Our target is a JAB domain-containing protein from Adhaeribacter.

Target sequence: MNKKINTVREIRLQYRSRITREAPVITTSEEAYQVLKNYYDPDYLGIREEIIILYLNNANKVLGVYRGFSGGMTATVVDIRLILAVALKGLSTGIIISHNHPSGSLTASEADKKLTHQLKKAGELFGIKVLDHVIVSPQGTFLSFADEGLL

Starting binder: MLRPDDELIELFDADETVFTLRDGTEGTAPSRVRIYRGLDGDDERDVYIIELFLPGQPPLTVVVEVIFFR

The predicted pose of the binder on its target:
Amino acid sequence: MNKKINTVREIRLQYRSRITREAPVITTSEEAYQVLKNYYDPDYLGIREEIIILYLNNANKVLGVYRGFSGGMTATVVDIRLILAVALKGLSTGIIISHNHPSGSLTASEADKKLTHQLKKAGELFGIKVLDHVIVSPQGTFLSFADEGLL
Amino acid sequence: MLRPDDELIELFDADETVFTLRDGTEGTAPSRVRIYRGLDGDDERDVYIIELFLPGQPPLTVVVEVIFFR
């Protein structure tokens, strides 16, 4: 069976102008948390880590959401290329990344800091700002990297 | 999760996909990525199903859902 040799992957940029008065506008870490908590499953906050990413425009309106989780208990996939590809597809200029700590700890790990730093550096090359990294607990509390000077 | 009306739009293998385990361990692994497109109400919805091929164990399947608001 011959392989098709003329198949070329195509990247298409498709601008979708989304104008909605219901889109959240985020100007504080508390506002970010209130939006983010809606996307975490409260039954799993104490059980497994999930990543929720908000994509924003220059007016700080939320354009879309990325929700990452595994079918098992062992991994949260972090692919900076995918995160930024989604941002570019949505014409986003800002990202708020978040994850939960099932233990309830609000301490940023070195892995959390490294990921945030790497995503921030990569995003700068594309004009995409990491606006915050929010750690979410099962108890309705959060830590903001921006508030803590960790960005 | 996949829905009945979601359509497969992309399938590819990646030699190295960065991942983080619960304990903060970072690594890379070969992966297979399937991208499906569908809707959530009126909003565009993409689902990425990522299989990570880790040595000595069954593939780890990770699901990423992306919704762009309309």

All the structures and binding effects that follow were predicted by computer, and none was measured at the bench.

We began with E10→A. This glutamate, in the binder's first strand, formed a salt bridge with target R9. The prediction was a far worse binder, and the starting design remained the baseline. The variant could not be placed reliably on the target. Alanine cannot pair with arginine, so the lost charge may have mattered, but without a dependable structure that is only a guess.

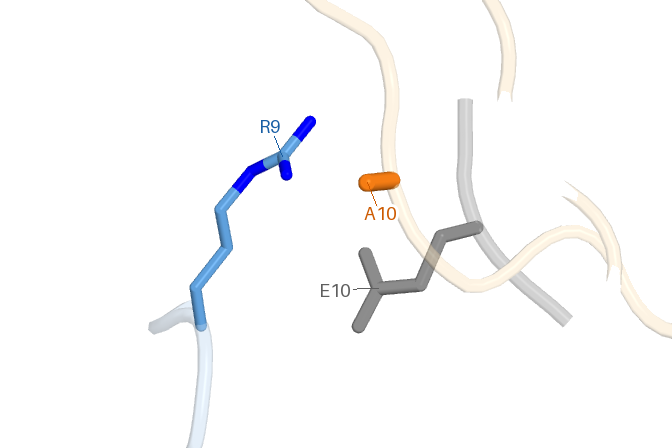
E10→A near target R9, with the variant laid onto the earlier pose, the old side chain in gray, the new one in orange and target residues in blue. The close-ups each come from a single predicted structure, whose polar contacts are dashed; the description keeps to bonds found in a majority of the models.

Round two was V63→W, in the binder's fourth strand, which ran alongside a strand of the target. The valine made backbone hydrogen bonds with target F69 and rested against it. The variant showed better predicted binding and became the baseline. Tryptophan kept both interactions, probably covering the phenyl ring with more nonpolar surface. Further along, the binder's own F69 picked up a contact with target Y39.

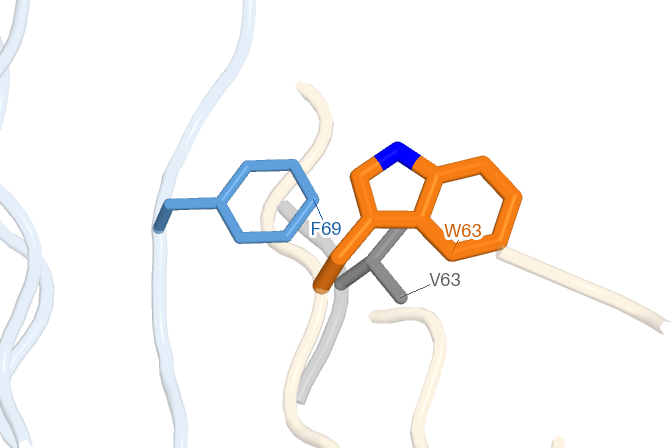
V63→W beside target F69.

Next came Q57→E + F68→P. Binder Q57, in a loop, had no lasting partner, while F68, in the fourth strand, lay against target R18, G64, V86 and G90. The predicted effect on binding was strongly negative, and the pair was dropped. No trustworthy arrangement of the complex emerged. Proline is the natural suspect, since it removes a large ring and fits poorly in a strand, but the two replacements were not separated.

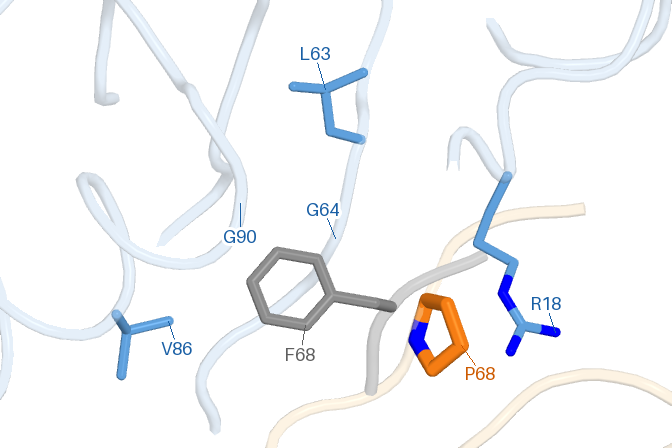
F68→P among target R18, L63, G64, V86 and G90.

Round four combined E44→W + I67→F. Binder E44, in the third strand, had a salt bridge with target R18, and I67 was paired through its backbone with target V65. The modelled bond with the target was weaker than in the baseline, which we kept. W44 leaned on target R16, and F67 retained the backbone pairing. Meanwhile binder R70 came close to the like-charged target R18, and binder F69 left target Y39. Removing an acid from this arginine-rich patch plausibly hurt, though F67 may share the blame.

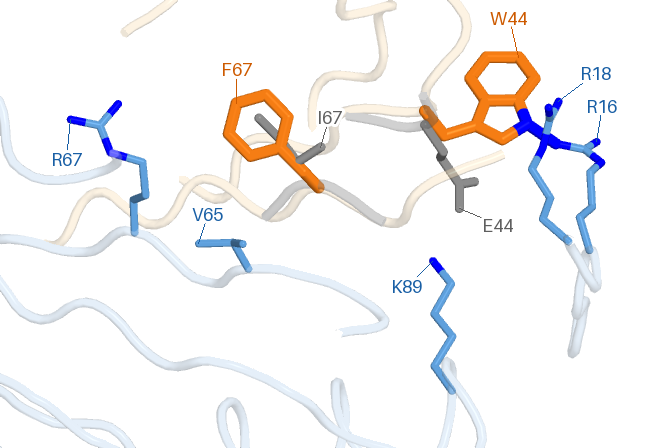
E44→W + I67→F with target R16, R18, V65, R67 and K89.

Then we had W63→I + I67→R. The tryptophan sat against target F69, and the backbones of the two binder residues paired with target F69 and V65, respectively. The model suggested lower affinity than before, so neither was retained. Both new residues preserved those interactions, and binder M1 even reached target R67, so the contacts do not explain the loss. Less cover for target F69, or a charge beside the nonpolar target V65, could be responsible.

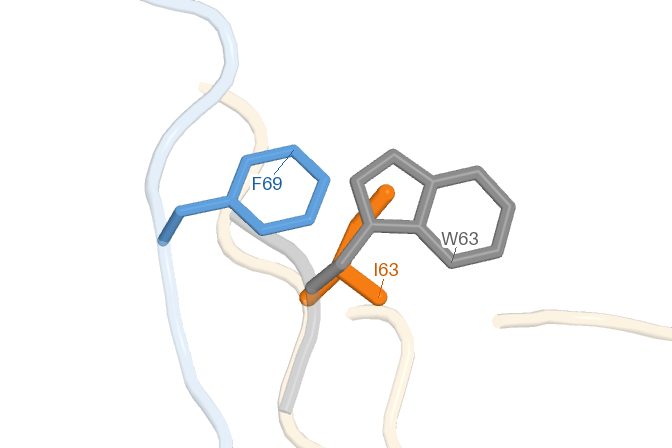
W63→I beside target F69.

In round six the replacements were D46→Y + V62→L. Binder D46, in the third strand, formed a salt bridge with target K89, and binder V62, in the fourth, touched target V77. Predicted recognition of the target was better, and both went into the baseline. Y46 lay against K89, as an aromatic ring can along a lysine's hydrocarbon stem, while L62 only brushed target F69, S70, V77 and D79. Binder R22 traded target E49 for a hydrogen bond to H99 and a salt bridge with D112, and binder R37 was no longer close to the like-charged K89. Any of these shifts might have helped.

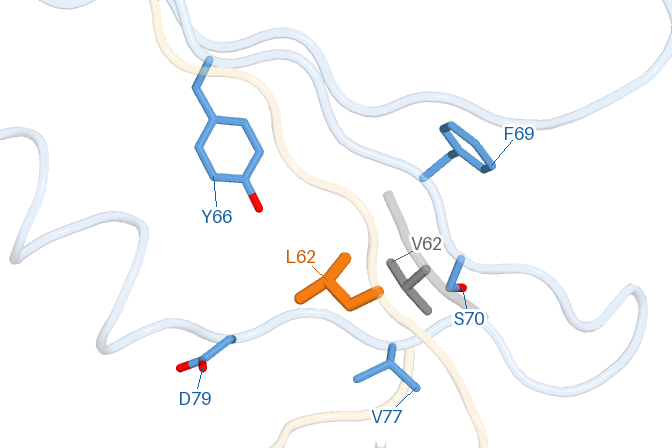
V62→L among target Y66, F69, S70, V77 and D79.

We stayed at that position for L62→K. The leucine had only glancing contact with target F69, S70, V77 and D79. The result was a worse predicted binder, and leucine stayed. Lysine did settle against target V77, but binder E44 lost a salt bridge with target R16. Even with an aspartate nearby, this largely nonpolar spot probably made an expensive home for a charge.

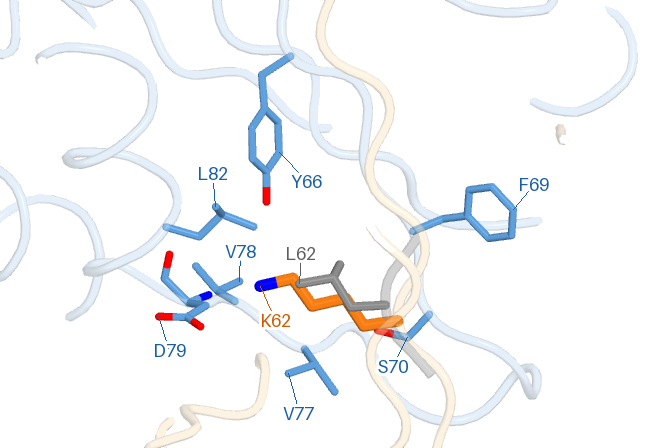
L62→K with target Y66, F69, S70, V77, V78, D79 and L82.

Round eight brought E65→I + F69→Y. Binder E65, in the fourth strand, held target R67 through both its backbone and a salt bridge. Binder F69, in the closing loop, covered target V62 through V65 and had a backbone bond to L63. This variant showed poorer binding in the model and was set aside. I65 kept only the backbone pairing. Y69 gained a hydrogen bond and packing with target Y39 but left V65. The new bond apparently did not repay what was lost, and we cannot say which replacement cost more.

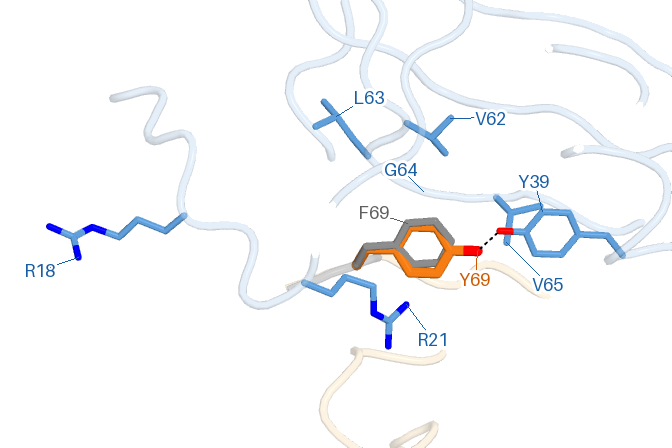
F69→Y with target R18, R21, Y39 and V62 through V65.

We returned to the binder's first strand with T17→N, where the threonine grazed target D79 and R81. The computed effect on binding was about neutral, leaving the baseline unchanged. Asparagine made a hydrogen bond to R81, and binder V66 met target Y66. A surface hydrogen bond often just replaces one to water, which may be why it bought so little.

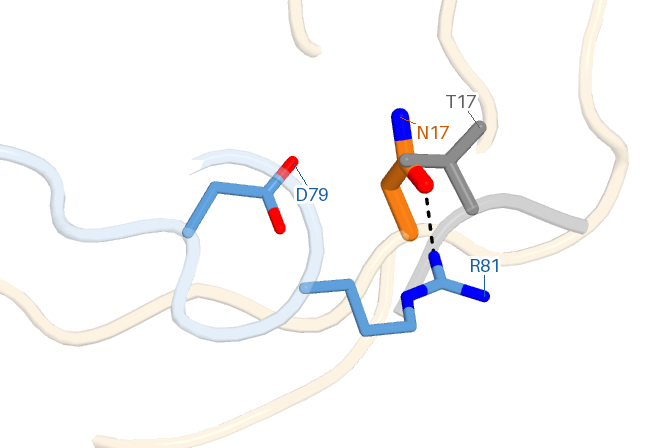
T17→N near target D79 and R81.

Round ten was L21→M + E26→Q. Binder L21, in a loop, lightly touched target T76 and V77, and E26, in the second strand, was hydrogen-bonded to target Q118. The predicted bond with the target was about as strong as in the baseline, and the pair was not adopted. M21 nestled against target A75 and V77, while Q26 lost the hydrogen bond and merely skimmed target I80. Binder T20 and L62 reached target V78, but binder L52 left V77. Gains and losses seem to have cancelled.

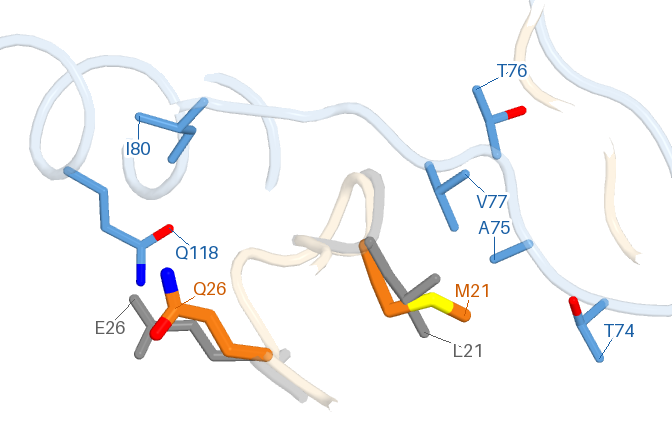
L21→M + E26→Q with target T74 through V77, I80 and Q118.

After that came E16→L, at a first-strand position where the glutamate had no consistent contact with the target. The model suggested higher affinity than before, and this became the baseline. Leucine itself hardly reached target D79 and R81, but its neighbors moved. Binder F19 took over from T20 as the backbone partner of target V78 and packed against it, and binder V18 met target V77. Binder R22 gave up its links to target E49 and T76. The benefit probably came from this shift in strand register, perhaps helped by removing an acid near D79.

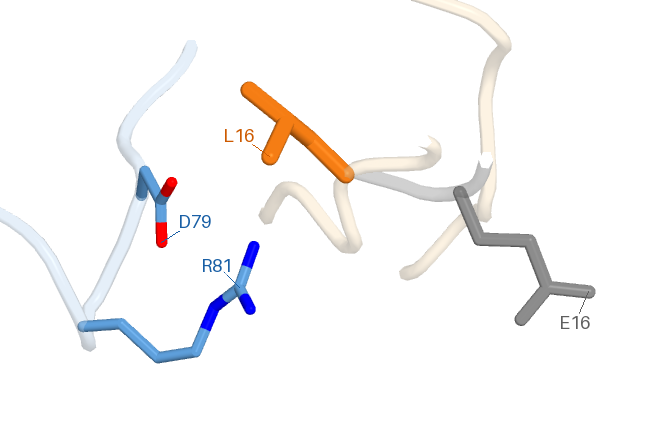
E16→L near target D79 and R81, with the old binder laid onto the new pose.

Round twelve was D23→E, at a binder loop residue that just reached target A111. Modelled recognition of the target was poorer, so aspartate stayed. Glutamate touched A111 just as lightly. Elsewhere, binder R22 bonded to the backbone of target T74, binder F69 met target Y39, and binder D43 lost a salt bridge with target R21. These contacts offer no clear explanation, although aspartate often suits a tight turn better than glutamate does.

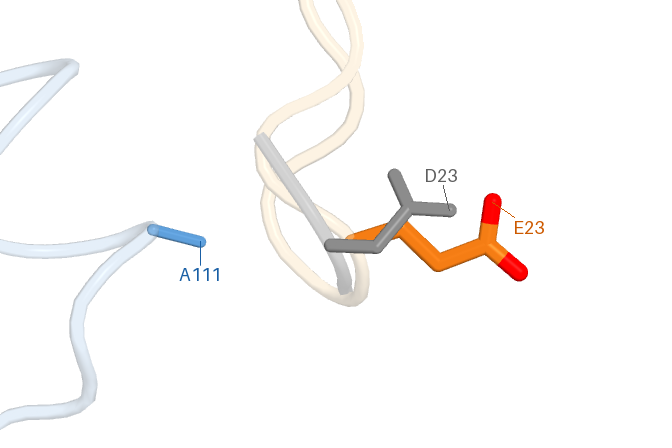
D23→E beside target A111.

Next we had L16→F + T17→N, two first-strand binder residues that each grazed target D79 and R81. The prediction was a better binder, and both were carried forward. F16 spread over target V78 and D79, while N17 made a backbone hydrogen bond to D79 and lay against R81. Binder D15 added a backbone bond to R81, E26 formed a salt bridge with target K114, and L62 met target F69, though contacts with target L82 and L115 were lost. Since T17→N alone had been neutral on an earlier baseline, the larger ring probably helped seat the strand, either by itself or together with the asparagine.

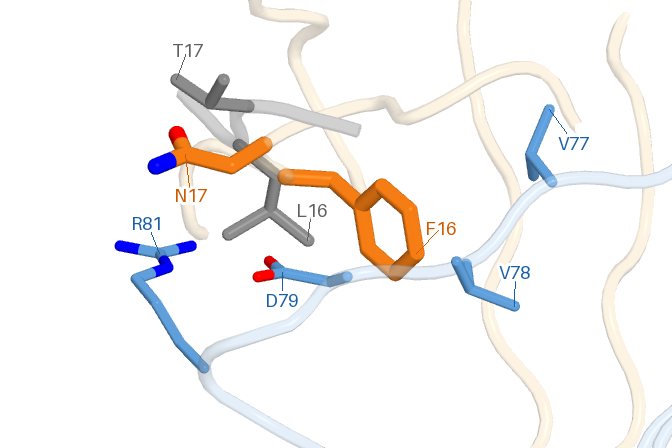
L16→F + T17→N with target V77, V78, D79 and R81.

Round fourteen combined Q57→A + F68→Y. Binder Q57 brushed target T74, and F68 rested on V86, K89 and G90 in a target helix. The variant showed essentially unchanged predicted binding and was not kept. A57 had no regular partner, while Y68 preserved the packing and added a hydrogen bond to the backbone of V86. This suggests that the ring did the work, and it fits the idea that proline caused the trouble in round three.

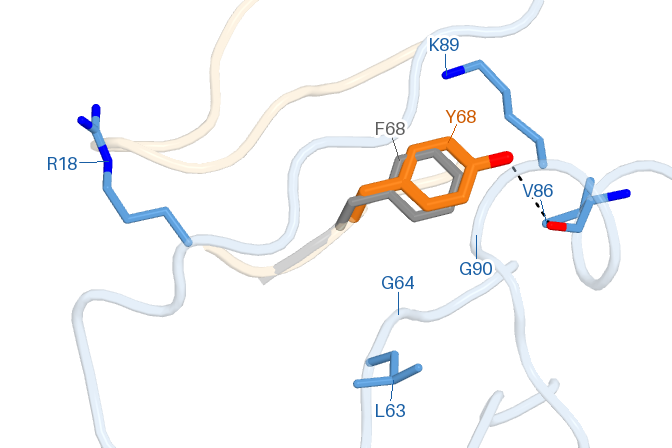
F68→Y with target R18, L63, G64, V86, K89 and G90.

We then came to W63→I + E65→V. Binder W63 packed against target F69 and paired with its backbone, and E65 by now held target R67 through the backbone alone. The predicted effect on binding was roughly neutral, and the baseline stood. Isoleucine and valine, both comfortable in strands, kept all these interactions. Tryptophan therefore seemed dispensable here, which casts suspicion on I67→R in round five, although the baseline had changed since then.

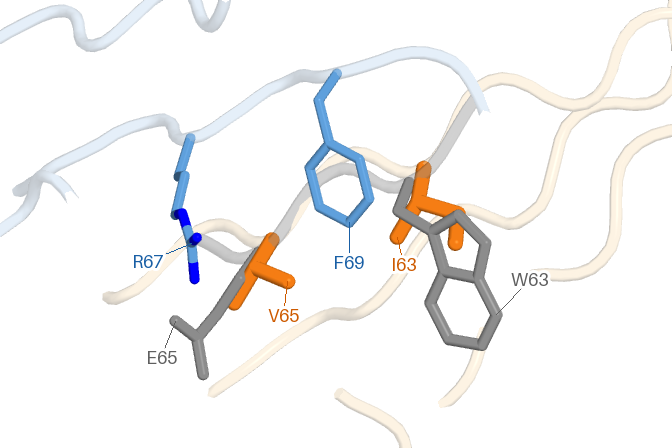
W63→I + E65→V beside target R67 and F69.

Round sixteen was R22→K + L62→G. Binder R22, in a loop, had only slight contact with target A111, and L62 lay against target F69. The computed bond with the target was far weaker than in the baseline, and both were discarded. K22 was well connected, pairing with the backbone of target T76, hydrogen-bonding to H99 and forming a salt bridge with D112. But G62 scarcely touched target F69, S70 and V77, and binder F16 and D15 lost their hold on target V78, D79 and R81. Glycine probably left a gap and loosened the strand, though the lysine may also have pulled the first strand out of position.

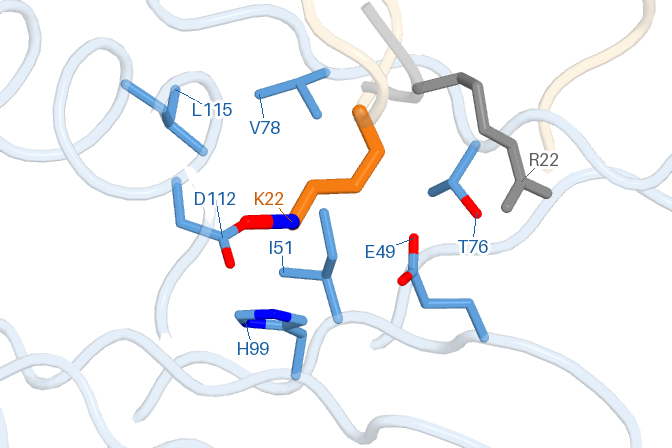
R22→K with target E49, I51, T76, V78, H99, D112 and L115, with the old binder laid onto the new pose.

The best design overall came from round thirteen and carried E16→F + T17→N + D46→Y + V62→L + V63→W. It was predicted to bind far better than the starting design, with a confidently modelled interface.

Final binder: MLRPDDELIELFDADFNVFTLRDGTEGTAPSRVRIYRGLDGDDERYVYIIELFLPGQPPLTLWVEVIFFR

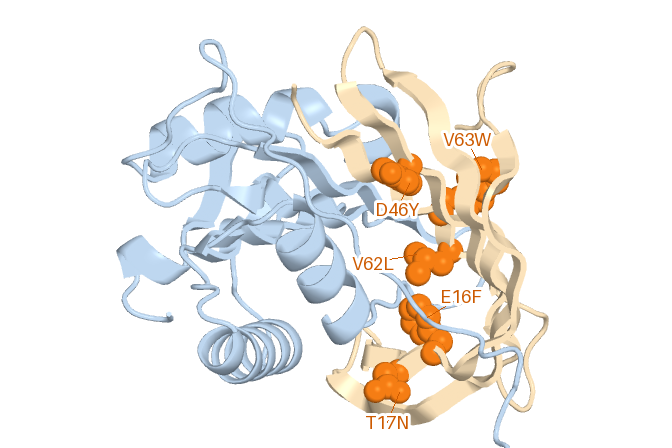
The whole final complex, with the target in pale blue, the binder in pale orange and the side chains that differ from the start as orange spheres.

So what did this target want? The predictions favored a binder that paired backbones with it in two places: binder residues 61 to 69 along target L63 to G71, and binder residues 15 to 21 along target T76 to R81. At the first, they favored leucine at 62, a large nonpolar side chain at 63 against target F69, isoleucine at 67, an aromatic ring at 68 against the helix at target V86 to G90, and phenylalanine at 69. At the second, they favored a bulky nonpolar residue at 16, with V18 and F19 covering target V77 and V78. Y46 against target K89 and N17 against target R81 belonged to the best design, though neither was shown to help alone.

The predictions argued against alanine at binder position 10, glutamate at 23 and lysine at 62. With less certainty, because these came in pairs, they also disfavored glycine at 62, proline at 68, arginine or phenylalanine at 67, tyrosine at 69 and giving up the acid at 44. An added side-chain hydrogen bond was seldom enough, and the models mostly favored nonpolar packing along well-paired strands.